Nanobody variants against ribosomal protein L23

The target is 50S ribosomal protein L23 from Candidatus Tagabacteria: MPASKAPASKSALAARILVRPHATEKATTLAEQNIYTFRVFPKANKILIKKMIKEMYGFEPVKIRITKVLPKKILSKGKIGIKPGFKKALVYLKKSDKIELV

The starting binder is a nanobody, numbered sequentially along its chain: QVQLQESGGGLVQAGGSLRLSCAASGRTDGLINMAWFRQTPGKEREFVAAIRMRLGVTLYADSVKGRLTISRGNAKNTVSLQMNVLKPDDTAVYYCAALVRIDGRLSDYWGQGTQVTVSS

Here is the predicted structure of the unmutated complex.
């Protein structure tokens, strides 16, 4: 009987390893055009991301575009904090290749 | 279906070392990564380290400060966690986890956990 105090959701390991889906309104719109948005590990490059996507989903990306999202100040309940930045990858797939991000 | 078997936990004095091992069996042809998490009573589960099995890329939690090292073992589908200069704060149940692609879907698998106790 696995009494391991159920870990995080089914994507927890993928999210911690290097590549996880990044779900926003804009990312959802891009997915309709076969462009999938992922949050990636800071030291990731295009070659590594391409290999990881192929390993996880079985598709060969056509193109990968990497951008950085800068940190920004946020105000929450009267306290000022920093929303950390991150590195983002746009993964372009062929029309026949679909990633279902549940 | 995938089964994970941890070993190597136990009682150790502060400043000492332990080496944890985890072996994956079953439908492992789609094994992507393996990882270690730990949990103490009353606290949230904490990511420790992970490794992509084929690519060799590692990732560590900031809290382990390079004292813990994940590596692939000599046996197929095996990882280890070398734990050096252990502190009482490292006391926890350590869980092995694996991300596996089966039938086109990604699934997480977890071991039963192994207790590590570090005494002062």
């Amino acid at each position: 009987m696995p009494a391991s105090k159920a870990p995080a959701s089914k994507s927890a390991l993928a999210a911690r390893i290097l590549v996880r889906p990044h779900a926003t309104e804009k990312a959802t719109t891009l997915a309709e055009q076969n462009i999938y948005t992922f949050r990636v590990f800071p030291k990731a490059n295009k070659i590594l991301i391409k290999k990881m996507i192929k390993e996880m989903y079985g598709f060969e990306p056509v193109k990968i575009r990497i951008t950085k999202v800068l940190p920004k100040k946020i105000l929450s309940k009267g306290k000022i904090g920093i929303k950390p930045g991150f590195k983002k990858a746009l993964v372009y797939l062929k029309k026949s290749d679909k990633i279902e991000l549940v | 279906q995938v089964q994970l078997q941890e070993s190597g936990g136990g009682l150790v004095q502060a400043g000492g070392s332990l080496r944890l091992s985890c072996a994956a069996s079953g439908r492992t042809d789609g094994l992507i990564n393996m990882a270690w998490f730990r949990q103490t009573p009353g606290k949230e589960r904490e990511f420790v380290a992970a490794i992509r099995m084929r690519l060799g890329v590692t990732l560590y939690a900031d809290s382990v400060k390079g004292r813990l090292t994940i590596s692939r073992g000599n046996a197929k589908n095996t990882v280890s966690l070398q734990m050096n200069v252990l502190k009482p704060d490292d006391t926890a149940v350590y869980y092995c986890a694996a991300l596996v692609r089966i039938d086109g879907r990604l699934s997480d698998y977890w071991g039963q956990g192994t207790q590590v106790t570090v005494s002062s």

All structures and binding effects described here are computed predictions, not measurements.

1. The first candidate combines N33F in CDR1 with A50V and I51W in CDR2. Binder Asn33 rests against target Ile17, Ala50 grazes the same residue, and Ile51 has no consistent contact. Carrying these changes, the binder forms a weaker predicted interaction than its parent, the starting design, which is kept. No reliable pose emerges. Every change adds bulk, so crowding is plausible, but none can be singled out.

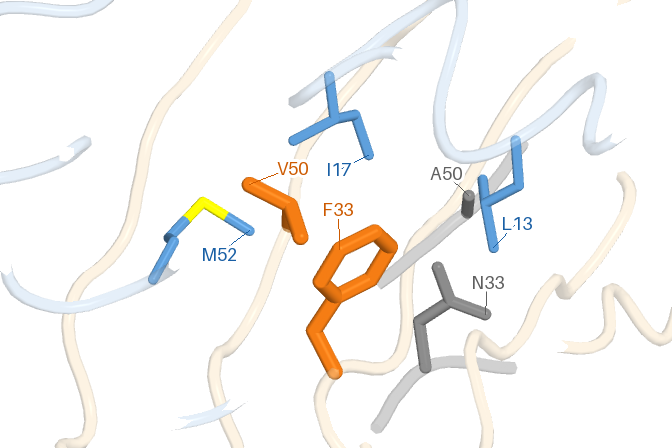
N33F and A50V near target Leu13, Ile17 and Met52, with old side chains in gray, new ones in orange and target residues in blue. These views use one predicted model apiece and draw its polar contacts as dashes; the text counts only contacts that most of the models share.

2. D108P replaces a CDR3 aspartate that lies against target Leu13. The change may render the binder much less potent at binding than the parent, according to the prediction, and is dropped. The binder cannot be placed with confidence. Proline removes both a charge and a backbone NH, and may distort the base of CDR3.

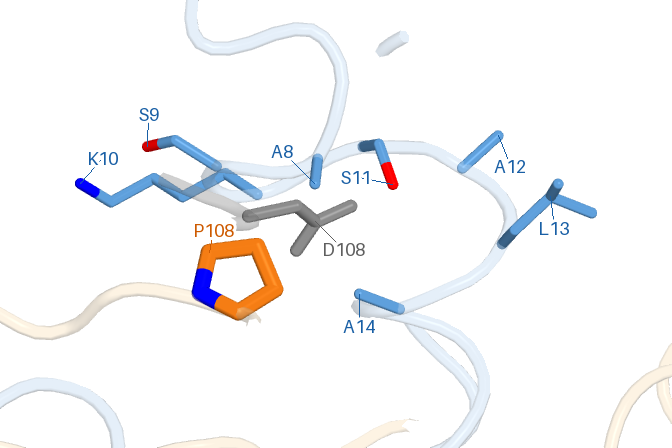
D108P beside the target stretch from Ala8 to Ala14.

3. V57P alters a CDR2 valine that contacts Leu48 and Met52 on a target helix. Its predicted effect on binding is unfavorable, and the parent stays. The model settles on no dependable pose. Although proline is also nonpolar, its restricted backbone may keep CDR2 from fitting this hydrophobic surface.

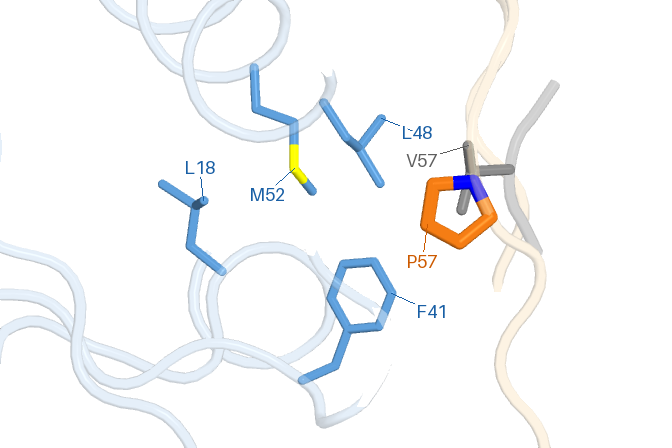
V57P with target Leu18, Phe41, Leu48 and Met52.

4. This candidate joins I32R in CDR1 to A97S and D108F in CDR3. Binder Ile32 sits against target Glu55 and Met56, while Ala97 and Asp108 both touch target Leu13. The variant is predicted to be a far worse binder than the parent and is discarded. Its placement is uncertain, and with both loops altered together, the loss cannot be divided among the changes.

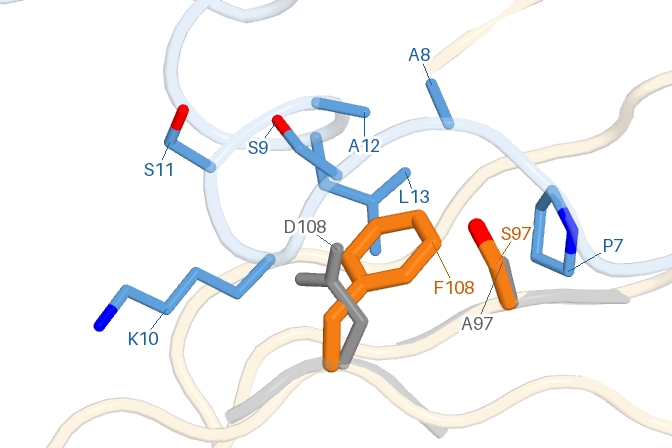
D108F and A97S, overlaid on the parent's pose, near target Pro7 to Leu13.

5. I32R is now made alone, replacing the isoleucine that meets target Glu55 and Met56. This change strongly disfavors binding in the model, so the parent is retained. No trustworthy pose results. Arginine could in principle pair with Glu55, but compact nonpolar packing against Met56 seems to matter more. I32R could by itself account for the loss in candidate 4.

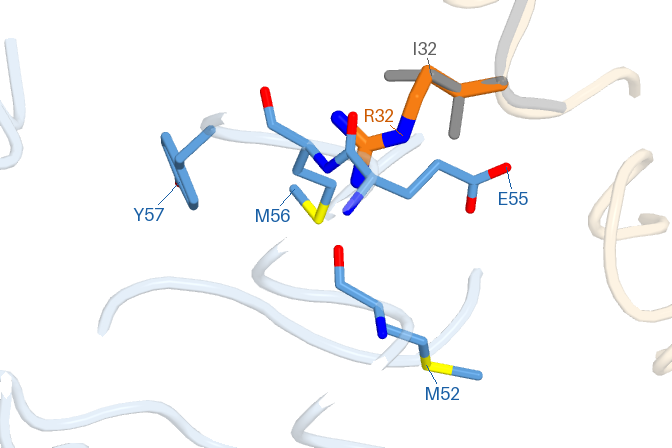
I32R, overlaid on the parent's pose, with target Met52, Glu55, Met56 and Tyr57.

6. L55A shortens a CDR2 leucine that lies on target Lys51 and Met52. The variant is predicted to be sharply affinity-lowering and is set aside. The complex is no longer modelled with confidence. Alanine is probably too short to cover the methionine and the hydrocarbon part of the lysine.

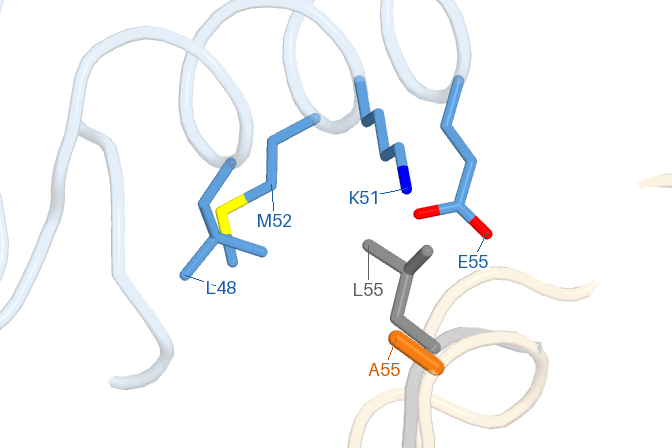
L55A, overlaid on the parent's pose, with target Leu48, Lys51, Met52 and Glu55.

7. I32V in CDR1 accompanies I51Y and L59A in CDR2. Binder Ile32 contacts target Glu55 and Met56, Leu59 leans on target Arg16, and Ile51 has no regular partner. With these changes, the computed interaction is weaker than that of the parent, which remains in place. The pose is unresolved. Trimming Ile32 and Leu59 may sacrifice packing, although the tyrosine could also be responsible.

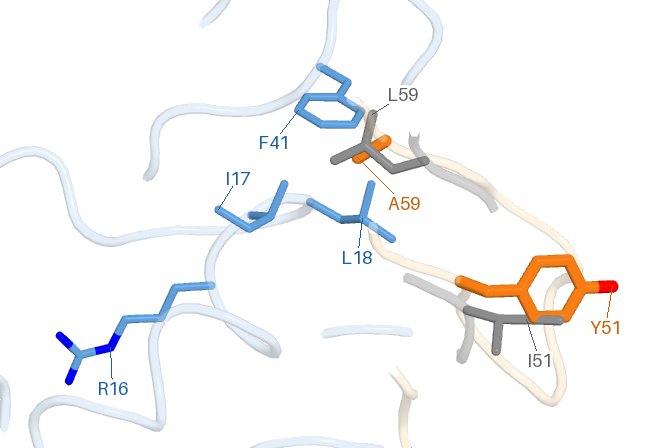
L59A and I51Y near target Arg16, Ile17, Leu18 and Phe41.

8. R52W replaces a CDR2 arginine that touches target Ile17, Met52 and Met56 and forms a salt bridge with Glu55. The prediction suggests that it makes the binder more potent at binding, and this candidate becomes the parent. Binder Trp52 loses the salt bridge but rests against all the same residues. A broad, rigid indole probably suits this largely hydrophobic patch better than a flexible, charged side chain.

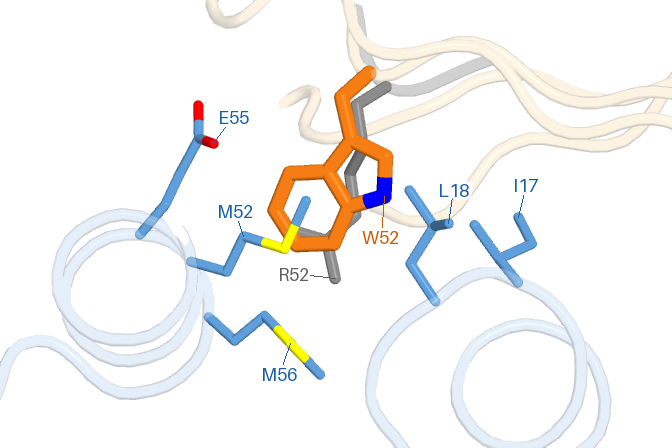
R52W among target Ile17, Leu18, Met52, Glu55 and Met56.

9. L31H, A50I and D108W alter one position in each CDR. Binder Leu31 brushes target Glu55 and Ala50 brushes Ile17, while Asp108 now hydrogen-bonds to the backbone of target Ala12 as well as touching Leu13. The computed effect on binding is strongly unfavorable, and the R52W parent is kept. No convincing pose is found. Tryptophan cannot accept the hydrogen bond that aspartate does, but the other changes may share the cost.

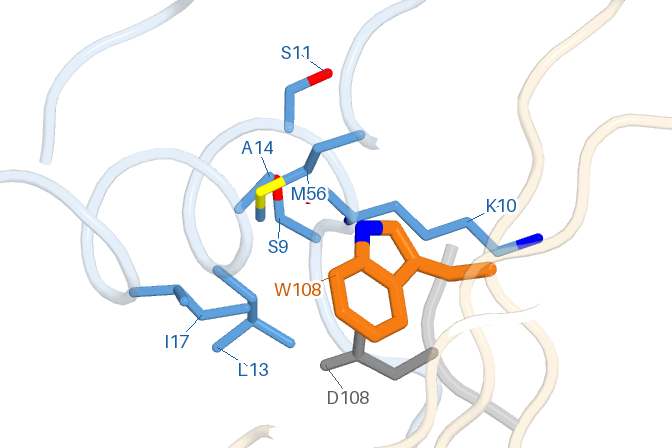
D108W with target Ser9, Lys10, Ser11, Leu13, Ala14, Ile17 and Met56.

10. S107R places arginine at a CDR3 serine with no lasting target contact. The variant is predicted to be about as good a binder as the parent and is not adopted. Binder Arg107 also stays clear of the target, which probably explains why the added size and charge matter so little.

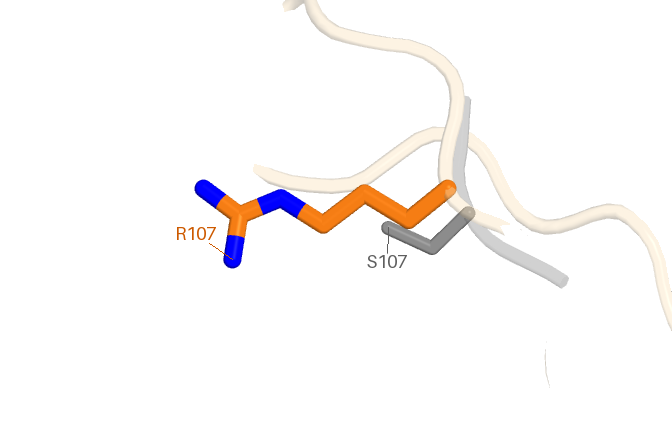
S107R, with no target residue close enough to be drawn.

11. G30R adds a side chain at a CDR1 glycine that does not engage the target. The change has a roughly neutral influence on predicted binding, and the parent is unchanged. The arginine finds no steady partner, suggesting that this position lies outside the interface.

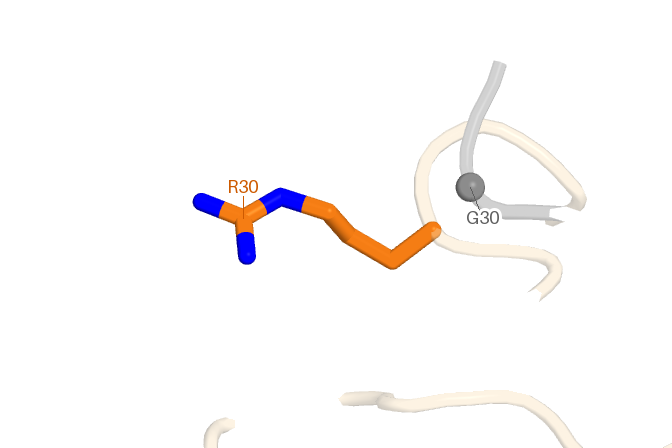
G30R, with no target residue within drawing range.

12. A50T and L55Y in CDR2 are combined with L99P in CDR3. In the parent, Ala50 skims target Ile17, Leu55 covers target Leu48, Lys51 and Met52, and Leu99 meets target Leu13 and Ala14. The variant is predicted to be affinity-lowering and is not carried forward. The binder shifts, with Thr50 against Ile17, Pro99 against Leu13 and Ile17, and Tyr55 only grazing Lys51. Binder Trp52 trades Ile17 and Met56 for Leu48 and Lys51, and binder Arg101 loses its hydrogen bond to the backbone of target Tyr57. These losses along the helix may outweigh the gains, though no change is isolated.

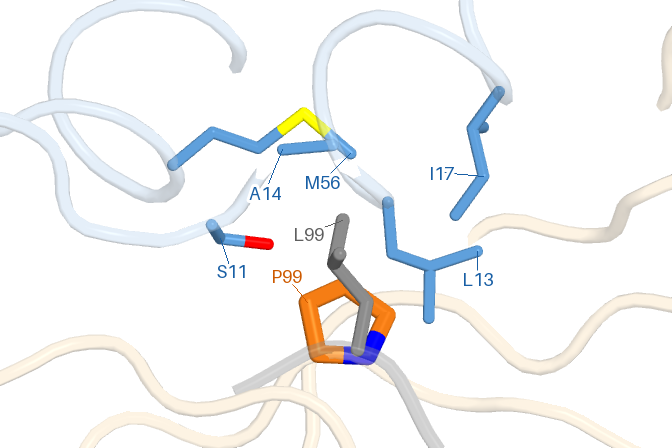
L99P with target Ser11, Leu13, Ala14, Ile17 and Met56.

13. D29S and N33E in CDR1 are combined with S107R in CDR3. Of the old residues, only Asn33 has a consistent contact, with target Ile17. Carrying these changes, the binder forms a much stronger predicted interaction than the parent, and this candidate replaces it. The pose shifts. Binder Glu33 nestles against target Ala15, Ile17 and Leu18 and hydrogen-bonds to the backbone of Arg16, Ile17 and Leu18. Binder Ser29 stays out of contact, and Arg107 only grazes Arg16. In the framework, Phe37 gains target Ala14 and Ile17, and Phe47 gains Ile17. Meanwhile binder Trp52 and Leu59 leave Ile17, and Leu99 leaves Leu13. A carboxylate is well suited to accepting hydrogen bonds from a loop's exposed NH groups, so N33E is the likeliest contributor. S107R was neutral alone, but N33E is never tested by itself.

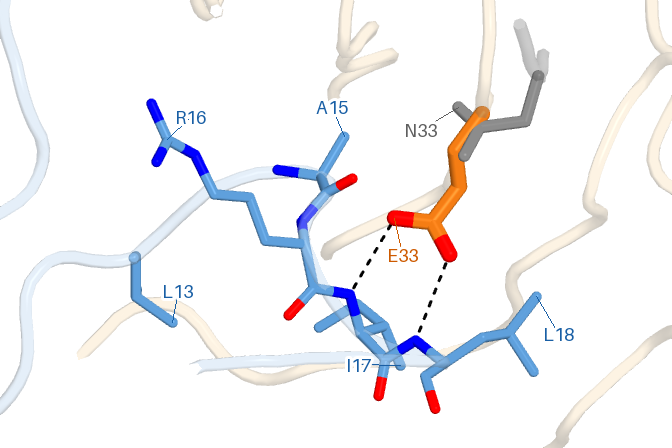
N33E with target Leu13, Ala15, Arg16, Ile17 and Leu18.

14. A35F enlarges a CDR1 alanine that lightly touches target Ala15. The change is expected to leave the binder far less potent at binding, and candidate 13 remains the parent. Binder Phe35 only skims target Arg16 and Ile17. Glu33 loses its hydrogen bond to the Ile17 backbone, and Phe37 loses Ala14 and Ile17. The ring appears to wedge the target loop away from its seat.

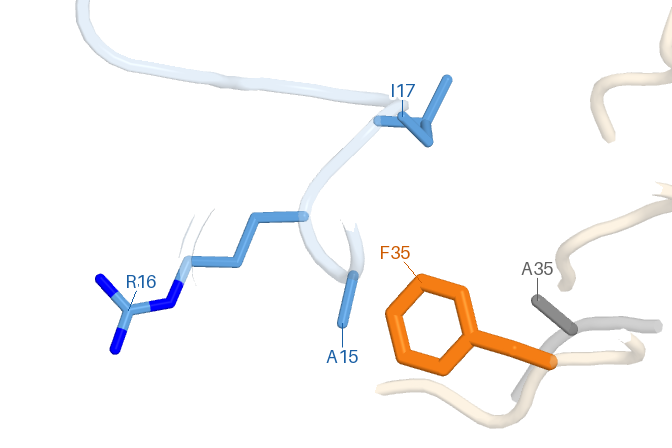
A35F beside target Ala15, Arg16 and Ile17.

15. D103N, G104K and R105K alter consecutive CDR3 residues, none in steady contact with the parent's target. Their predicted effect on binding is essentially null, and they are not kept. The new side chains also remain unengaged, which may be why the extra positive charge is tolerated. Binder Arg101 gains a hydrogen bond to the backbone of target Met56, and Asp108 reaches target Ala15, without evident benefit.

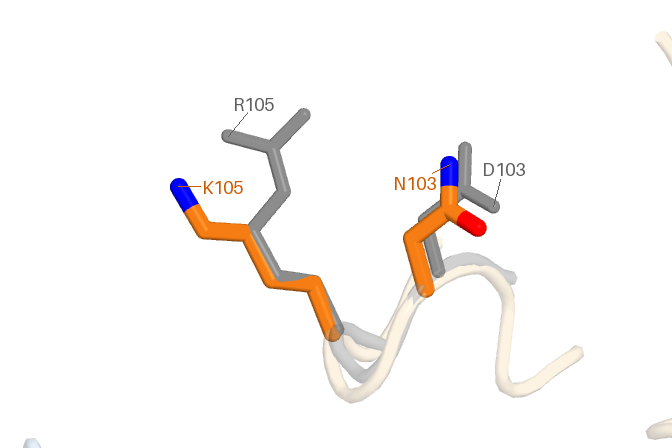
R105K and D103N, with no target residue near enough to be shown.

16. This candidate carries L31E in CDR1, L55D in CDR2 and A97G in CDR3. Binder Leu31 brushes target Glu55, Leu55 rests on Lys51 and Met52, and Ala97 brushes Ala15. The variant is modelled as a far worse binder than the parent and is dropped. It has no reliable pose. Aspartate in place of a nonpolar contact is a plausible cause, consistent with L55A, though Glu31 might also repel target Glu55.

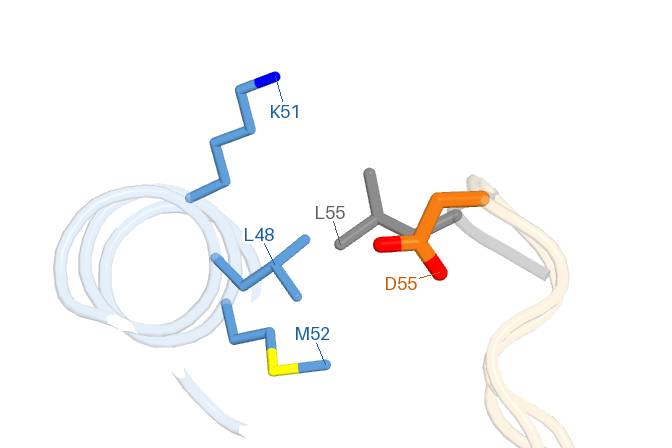
L55D, overlaid on the parent's pose, with target Leu48, Lys51 and Met52.

17. R105K is made alone. This CDR3 arginine forms a salt bridge with target Glu100 in the starting design but has no regular contact in the current parent. The change leaves predicted binding about the same, and the parent stands. Binder Lys105 makes only glancing contact with Glu100, so the position appears peripheral in this pose.

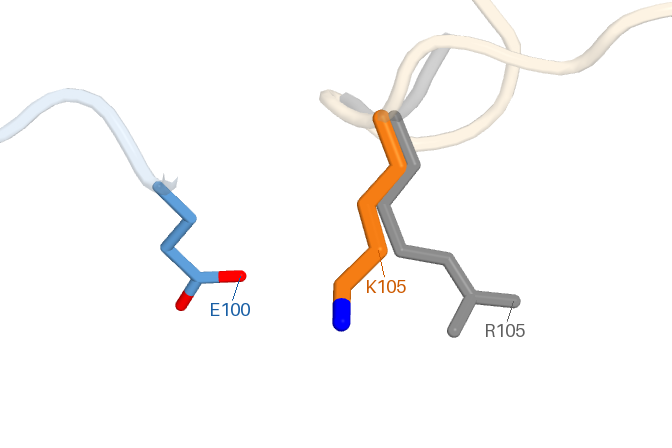
R105K near target Glu100.

18. G30R is revisited in the current parent, where binder Gly30 still has no steady partner. The variant is predicted to be broadly affinity-preserving and is not adopted. Arg30 again stays off the target. Binder Ile32 loses its contact with target Glu55, apparently at little cost.

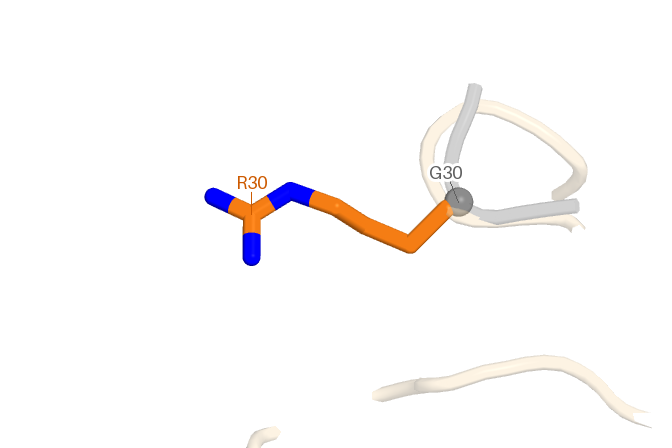
G30R, with no target residue close enough to appear.

19. E33D in CDR1 is combined with R101D and R107T in CDR3. Binder Glu33 holds the backbone of target Arg16, Ile17 and Leu18, Arg101 lies against target Tyr57 and hydrogen-bonds to its backbone, and Arg107 grazes Arg16. With these changes, the predicted interaction is far weaker than that of the parent, which is retained. The binder's placement becomes uncertain. Asp33 may be too short to reach the loop, and Asp101 cannot donate the hydrogen bond that arginine does, but these effects are not separated.

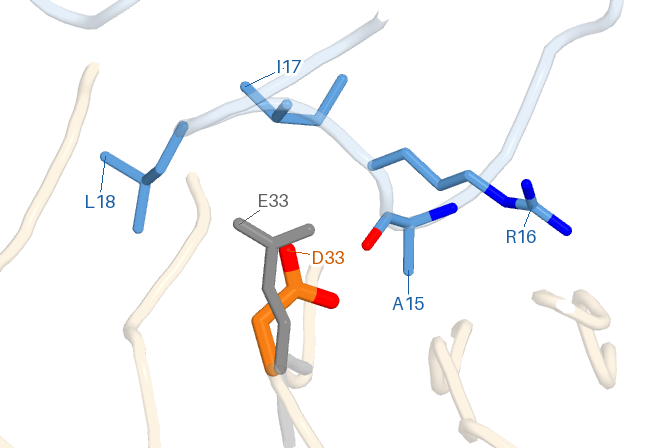
E33D, overlaid on the parent's pose, with target Ala15, Arg16, Ile17 and Leu18.

The best design overall is candidate 13, which carries D29S, N33E, R52W and S107R. Its interface is modelled with confidence, and its predicted binding is far better than that of the starting design. Its sequence is: QVQLQESGGGLVQAGGSLRLSCAASGRTSGLIEMAWFRQTPGKEREFVAAIWMRLGVTLYADSVKGRLTISRGNAKNTVSLQMNVLKPDDTAVYYCAALVRIDGRLRDYWGQGTQVTVSS

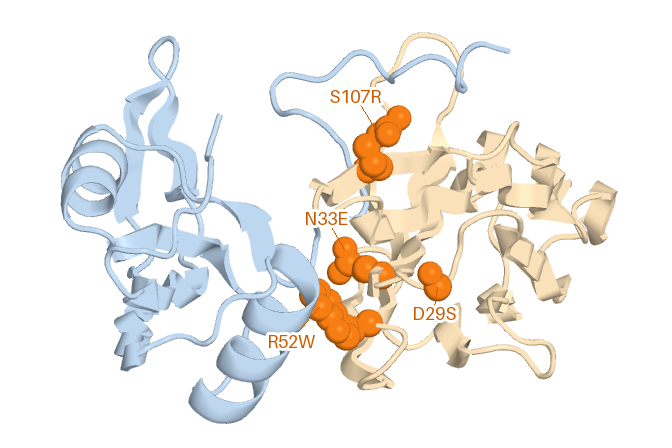
The final complex, with the target in pale blue, the binder in pale orange and side chains that differ from the start as orange spheres.

The predictions favor a binder that holds two parts of this target. At the loop from Leu13 to Leu18, they favor binder glutamate at position 33 to hydrogen-bond to the backbone, with a small residue at 35 to leave room. Binder Phe37, Phe47, Ala50, Leu59, Leu99 and Trp110 supply nonpolar packing along this loop, and Asp108 forms a salt bridge with target Arg16.

At the helical surface from Leu48 to Tyr57, the predictions favor mainly hydrophobic binder side chains: isoleucine at 32, tryptophan at 52, leucine at 55 and valine at 57. In the final model, Trp52 spans target Leu18, Met52 and Met56 and hydrogen-bonds to Glu55, while binder Arg101 and Leu106 hold the Tyr57 end.

The clearest things to avoid, each predicted to weaken binding by itself, are arginine at binder position 32, a bulky ring at 35, truncation at 55, and proline at 57 or 108. The changes tried at binder positions 30, 103 to 105 and 107 make little predicted difference when made apart from changes at the core of the interface.